# Nanobody variants against ribonuclease VapC from Opitutae

Target, ribonuclease VapC (possibly a single domain of it): MTAHYHLDANVVLRFLRNDDPKQSPAAARLFARAKDGKVELSITAVTVAEIFYVLARIYKHARPEAASLILPLCQSAIVGVEQRHRVLDALHRVAKANVDFGDAYLAATAAEHGEQIASFDRDLQAFTDVTTVVPA

Starting nanobody, numbered sequentially along the chain: QVQLVESGGGLVQPGGSLRLSCAASGFTISKYEMYWVRQAPGKGPEWLSHMYPSTDYAKYTDSVKGRFTISRDNAKNTLYLQMNSLKPDDTAVYYCVAKDIFEPGLEYWGQGTQVTVSS

In silico complex, binder last:
Amino acid sequence: MTAHYHLDANVVLRFLRNDDPKQSPAAARLFARAKDGKVELSITAVTVAEIFYVLARIYKHARPEAASLILPLCQSAIVGVEQRHRVLDALHRVAKANVDFGDAYLAATAAEHGEQIASFDRDLQAFTDVTTVVPA
Amino acid sequence: QVQLVESGGGLVQPGGSLRLSCAASGFTISKYEMYWVRQAPGKGPEWLSHMYPSTDYAKYTDSVKGRFTISRDNAKNTLYLQMNSLKPDDTAVYYCVAKDIFEPGLEYWGQGTQVTVSS
Repeated sequence: MTAHYHLDANVVLRFLRNDDPKQSPAAARLFARAKDGKVELSITAVTVAEIFYVLARIYKHARPEAASLILPLCQSAIVGVEQRHRVLDALHRVAKANVDFGDAYLAATAAEHGEQIASFDRDLQAFTDVTTVVPA
Repeated sequence: QVQLVESGGGLVQPGGSLRLSCAASGFTISKYEMYWVRQAPGKGPEWLSHMYPSTDYAKYTDSVKGRFTISRDNAKNTLYLQMNSLKPDDTAVYYCVAKDIFEPGLEYWGQGTQVTVSS
């Protein structure tokens, strides 16, 4: 029976940033075990959003760079990703349009359902495949 | 059986252009961090540019920003470096390097291609 862990943002951040002499190697070993099939790992969409926020706002990565750092993790078979198609769509939207992950996830959700967005936010106009309606 | 093979180097005059290619086999380059690194005689390696997996986002050192462009063609599994406005200081052996984020510390290097910028 293979152990299954749900990743928190800090474990993923130590892995992606490789910036702590004890925790980053420990995170790397966890992902190596997952790659070898010895453990199963999962991540929620909320945790992806938290990782993006920390990379962009705390560590000051450009938004497209933050998305580019997260994407390989979310594309990999090593990690089970909640709403994987939507998360991947959102990350690609961030990488192309230089928007926040939350806005990109909203657009990805609307596009997936063929529905419209209600918003006051002009950044959503970057997504030509979805219609944004400004409440009156 | 990962292999990276650089090509396109040669002798060029100052102000000239070259396009380097790095053909990859044994892995899919869009899943790896891909780098161009150069080493001039008597100097340490200089990491010039890289592309992240799965996106077209790229970064450059200041010494080449605006003159060099990294790109990749996923259908051909090939990485490129377009070098414009070449200077004598660009003379070096140029290497293509791949890193897998899930195997930190493991780097795959090509054999290198010589670029010489001289009158």

All structures and effects described here are model-based predictions, and none has been tested experimentally.

## Binder positions 57 and 103

In our computational screen, Y57->S was predicted to weaken binding greatly relative to the starting design. Y57, in the binder's CDR2, had rested against P64 and E65 on a target helix. With serine there, the nanobody could no longer be placed on the target with confidence. Serine keeps a hydroxyl but has none of tyrosine's broad, flat surface, so the loss of the ring was the likely cause. The starting design remained the current lead.

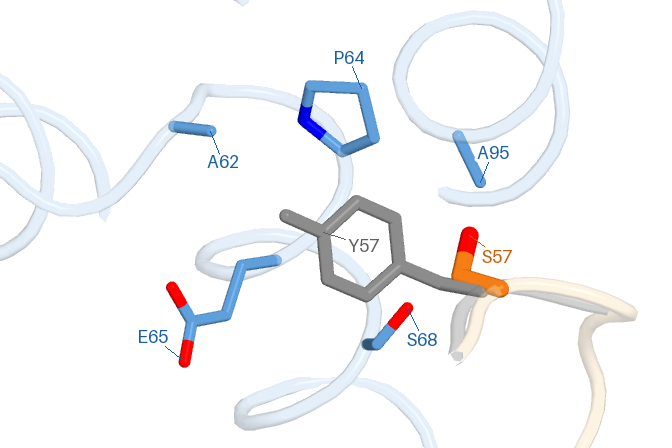
Y57->S overlaid on the earlier design's pose near target P64 and E65, with the old side chain in gray, the new one in orange and target residues in blue. Here and below, any dashes link polar atoms that lie close in one sampled model; the description keeps to bonds found in a majority of the models.

E103->K was expected to weaken binding, and it was not kept. In the current lead, E103 of the binder's CDR3 formed a salt bridge with target K35. The substitution replaced that pair of opposite charges with two positive groups close together, which probably turned an attraction into a repulsion.

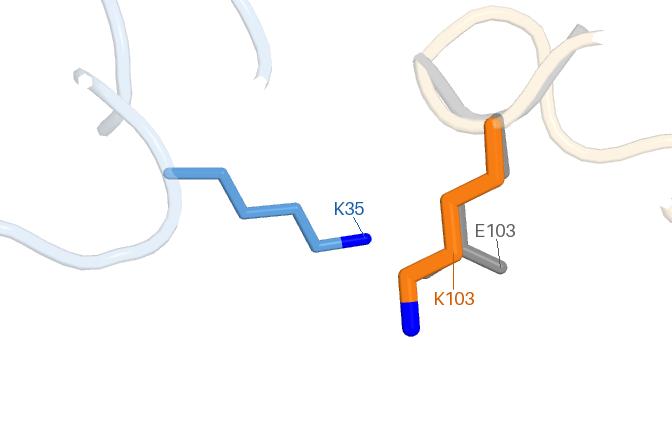
E103->K beside target K35.

The Y57->G variant was scored as strongly destabilizing for the predicted complex and was dropped. Glycine left no side chain to cover target P64 and E65, and no reliable binding arrangement emerged. It may also have loosened the CDR2 backbone, although the serine result suggested that losing the ring was damaging enough.

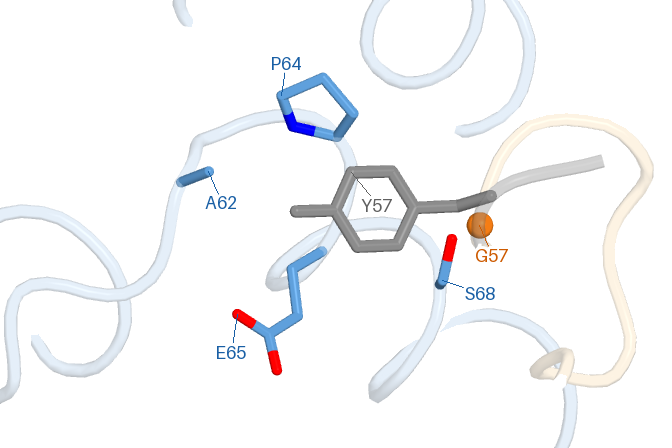
Y57->G overlaid on the earlier design's pose, with target A62, P64, E65 and S68.

Predicted affinity for the Y57->N variant fell steeply, leaving the current lead in place. Asparagine offers a planar amide that can form hydrogen bonds, but it is much shorter and more polar than tyrosine. The position of the nanobody was again uncertain, suggesting that an amide could not replace the aromatic face lying on target P64 and E65.

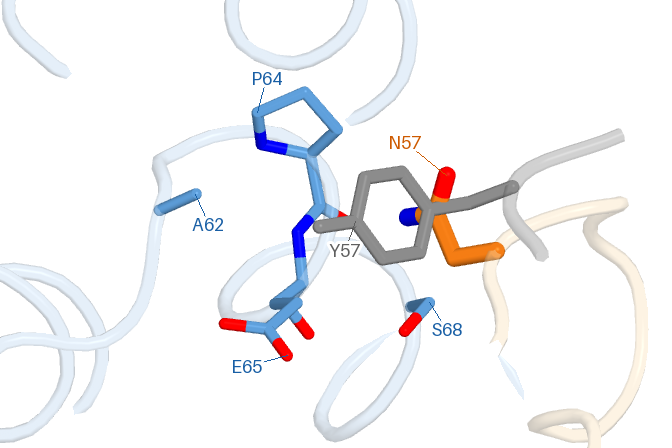
Y57->N near target P64, E65 and S68.

## CDR2 along the target helix

In the calculations, S54->A left binding about the same, and it was not carried forward. The binder's S54 had made a hydrogen bond to target Q75, further along the helix that carries E65. Alanine gave up that bond and instead touched target L71. Either the small nonpolar contact made up for the loss, or the hydrogen bond had been worth little, as is common where water competes for the same groups.

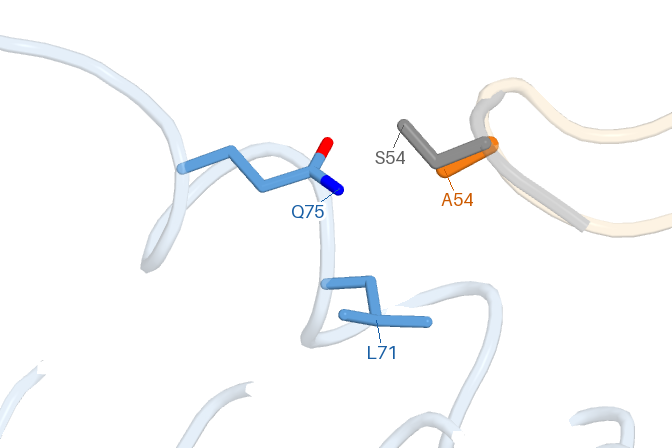
S54->A with target L71 and Q75.

Y52->S was expected to weaken binding severely. Y52 of CDR2 had donated a hydrogen bond to target E65 while lying against E65, S68 and L69. The serine variant had no dependable modelled placement and was discarded. Because serine both removes the ring and draws the hydroxyl back toward the backbone, this variant alone could not show which feature mattered.

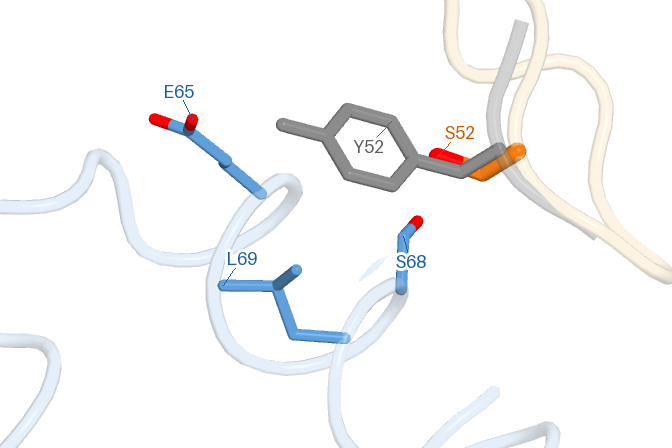
Y52->S with target E65, S68 and L69.

For Y57->H, the computed verdict was a large loss of binding, and the starting design stayed ahead. Histidine retained an aromatic ring where tyrosine had covered target P64 and E65, yet the model could not settle on a complex. Its ring is smaller and more polar, so aromatic character alone appeared insufficient. Tyrosine's size or reach probably counted too.

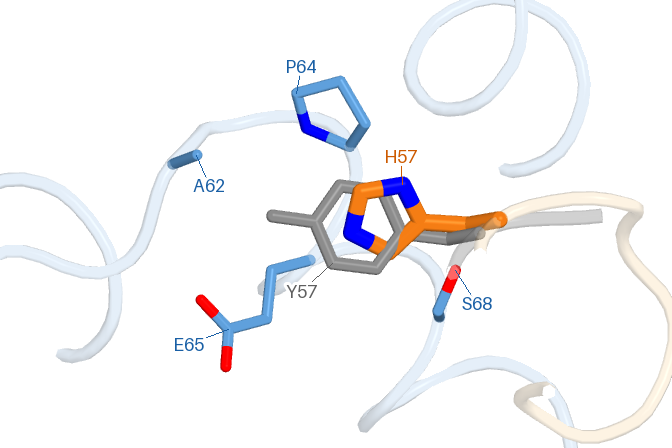
Y57->H near target P64, E65 and S68.

## CDR3 and the patch around target F15

Predicted affinity dropped sharply with F102->E, which was set aside. The binder's F102 had nestled among target F15, F31 and L73, all on helices, and the loop residues S76 and I78. This mostly nonpolar pocket suits a phenyl ring, whereas a carboxylate would have to shed its water with little compensation. That cost, together with the lost packing, could explain why no trustworthy complex was obtained.

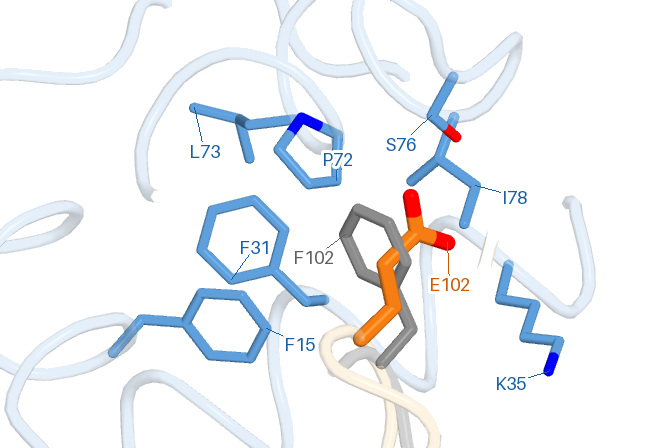
F102->E overlaid on the earlier design's pose, with target F15, F31, L73, S76 and I78.

The screen predicted much weaker binding for F102->Y, and phenylalanine was retained. Tyrosine added only a hydroxyl to the ring that had contacted target F15, F31, L73, S76 and I78, but the binding arrangement became uncertain. The pocket may have lacked room for the extra oxygen or a partner for it. Both substitutions at this position pointed to a poor tolerance for polar groups.

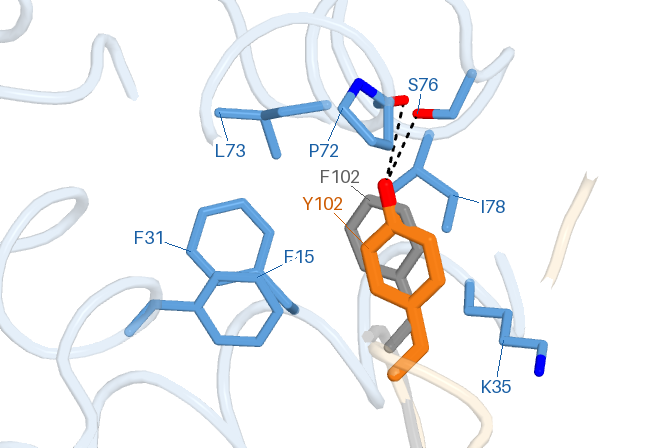
F102->Y among target F15, F31, L73, S76 and I78.

## The central helix and target K35

S54->L was expected to improve binding greatly, and this variant became the current lead. In place of serine's hydrogen bond to target Q75, the CDR2 leucine lay across target L71, P72 and Q75. Alanine had reached only L71 with no net benefit, so the gain plausibly came from a nonpolar side chain large enough to cover this face of the helix.

Contacts also shifted in CDR3, where the binder's I101 gained a contact with target F15 and its D100 lost a salt bridge to target K35. The predicted improvement came despite that loss, and E103 still paired with K35.

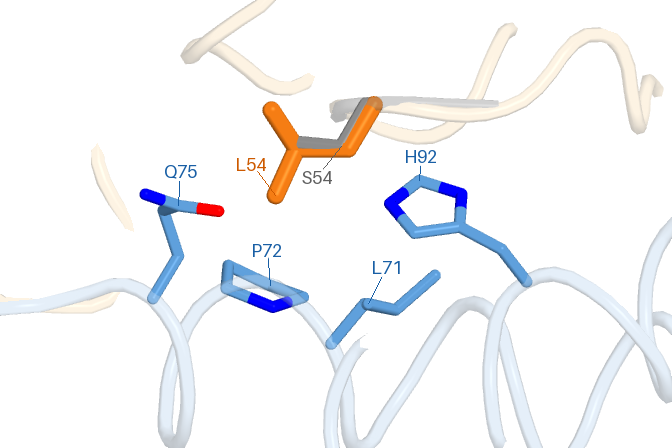
S54->L with target L71, P72, Q75 and H92.

E103->Q was judged destabilizing for the modelled complex relative to the new lead and was not adopted. Glutamine has nearly the shape of glutamate but no charge, and the salt bridge with target K35 dwindled to a glancing contact. The binder's I101 also lost its contact with target F15. The result suggested that the negative charge itself was useful, perhaps partly by holding CDR3 in place.

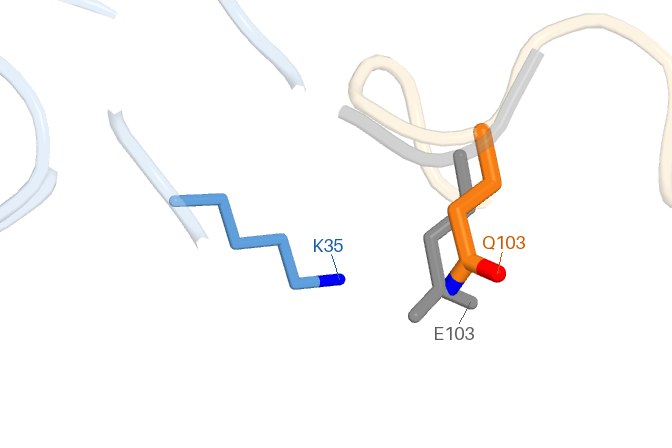
E103->Q beside target K35.

Predicted affinity for the variant combining Y52->N, E103->Q and P104->V fell far below that of the current lead, and none of these substitutions was kept. Together they removed the CDR2 ring on target E65, S68 and L69, the charge facing target K35, and a CDR3 proline that had only grazed target A28. The resulting complex could not be modelled with confidence. E103->Q had been unfavorable alone, and the earlier serine variant made position 52 suspect, but the damage could not be apportioned among the three.

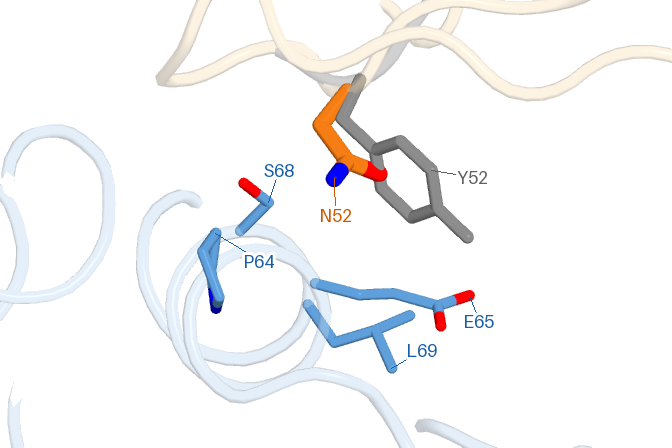
Y52->N from the combined variant, overlaid on the earlier design's pose with target E65, S68 and L69.

## CDR1 and the start of CDR3

In the screen, S30->N, K31->N and I101->L together were predicted to strengthen binding, and all three entered the current lead. The binder's CDR1 positions 30 and 31 made no persistent contact with the target before or after. In CDR3, I101 had touched target F15 and P72, and leucine kept those contacts while also reaching L16 and L73.

Leucine branches further from the backbone than isoleucine, which may have fitted this nonpolar surface better. That was the most visible explanation, but I101->L was never tested alone, so the CDR1 substitutions may have contributed.

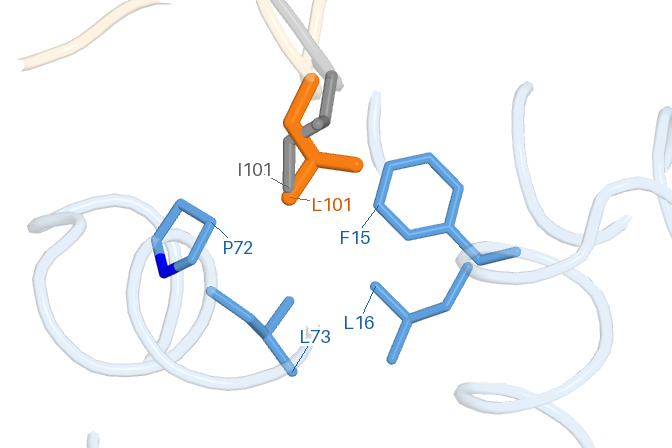
I101->L with target F15, L16, P72 and L73.

D100->Y was expected to improve binding, and it was carried forward into the current lead. The binder's D100 had lost its salt bridge to target K35 when S54->L was introduced, and by this stage it had no lasting contact with the target. The tyrosine had none either, so the contacts did not explain the gain. An indirect effect on the shape or charge of CDR3 was possible.

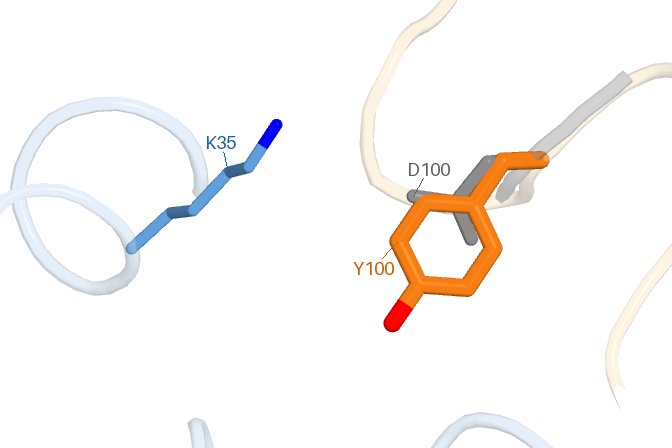
D100->Y with target K35.

## The contacts at target E65 and K35

Y52->F came out as roughly neutral for predicted binding, and the current lead kept its tyrosine. Phenylalanine lost the hydrogen bond to target E65 but preserved the packing against E65, S68 and L69. Set beside the large loss with serine, this indicated that the ring supplied most of the value at binder position 52 and that the hydroxyl was dispensable.

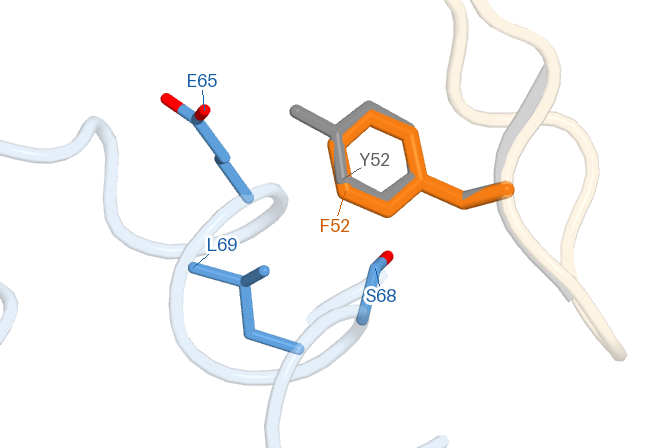
Y52->F with target E65, S68 and L69.

Computed affinity went down steeply for E103->L, which was rejected. Leucine could not form the salt bridge with target K35, and the nanobody no longer had a well-defined placement. The loss exceeded that seen with glutamine, though on a different lead. A purely nonpolar group may have been especially ill suited to a site beside a charged amine.

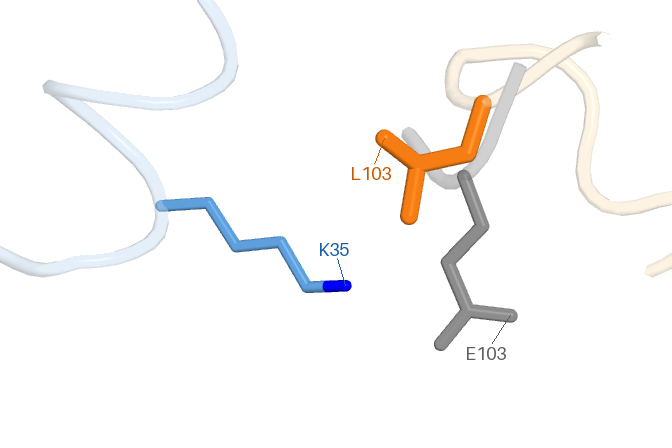
E103->L overlaid on the earlier design's pose beside target K35.

E103->R was predicted to weaken binding greatly, and the current lead stood. Arginine lay against target K35, but it brought a positive charge to the spot where glutamate had formed a salt bridge. The packing apparently could not offset the lost attraction and added repulsion, in keeping with the earlier lysine result.

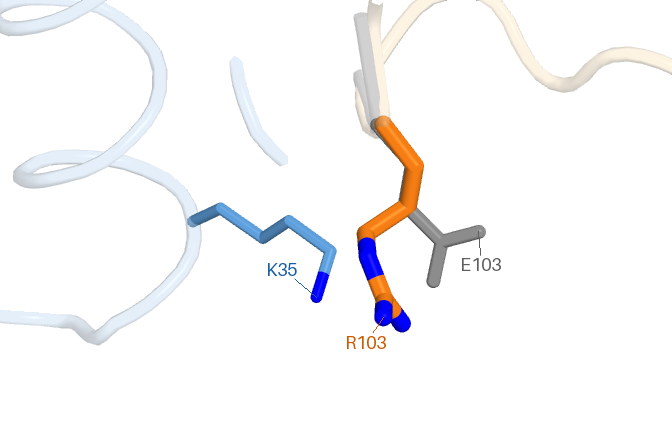
E103->R beside target K35.

## What the predictions favor for this target

The best design overall carried S30->N, K31->N, S54->L, D100->Y and I101->L. It had a confidently modelled interface and was predicted to bind far better than the starting nanobody.

Final sequence: QVQLVESGGGLVQPGGSLRLSCAASGFTINNYEMYWVRQAPGKGPEWLSHMYPLTDYAKYTDSVKGRFTISRDNAKNTLYLQMNSLKPDDTAVYYCVAKYLFEPGLEYWGQGTQVTVSS

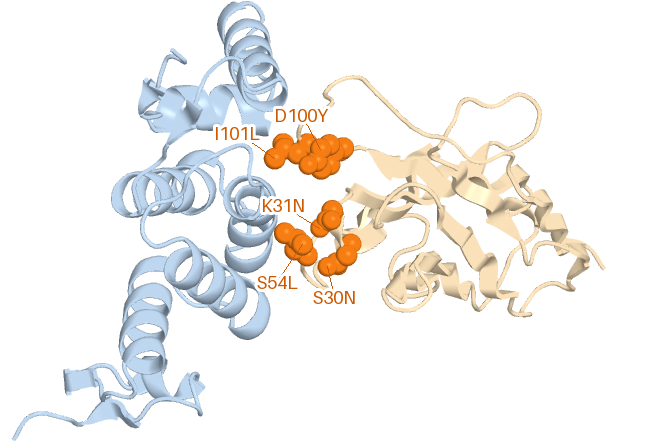
The whole final complex, with the target in pale blue, the binder in pale orange and the side chains that differ from the start as orange spheres.

Along the target helix from P64 to Q75, the predictions favored broad coverage by CDR2. Binder position 52 needed an aromatic ring, either tyrosine or phenylalanine, and position 57 did best with tyrosine. Position 54 gave the largest single gain when leucine covered target L71, P72 and Q75. The binder's P53 on target P72, its T55 hydrogen bond to S68 and its K59 salt bridge to E65 were also present in the final design, but these residues were never varied.

In CDR3, the predictions favored phenylalanine at 102 in the pocket around target F15 and F31, a nonpolar neighbor at 101, and glutamate at 103 facing target K35. Leucine at 101 was supported only as part of a combined variant, and tyrosine at 100 helped without an identifiable contact. The models argued against small or polar replacements for the rings at 52 and 57, an added hydroxyl or charge at 102, and a neutral or positive side chain at 103.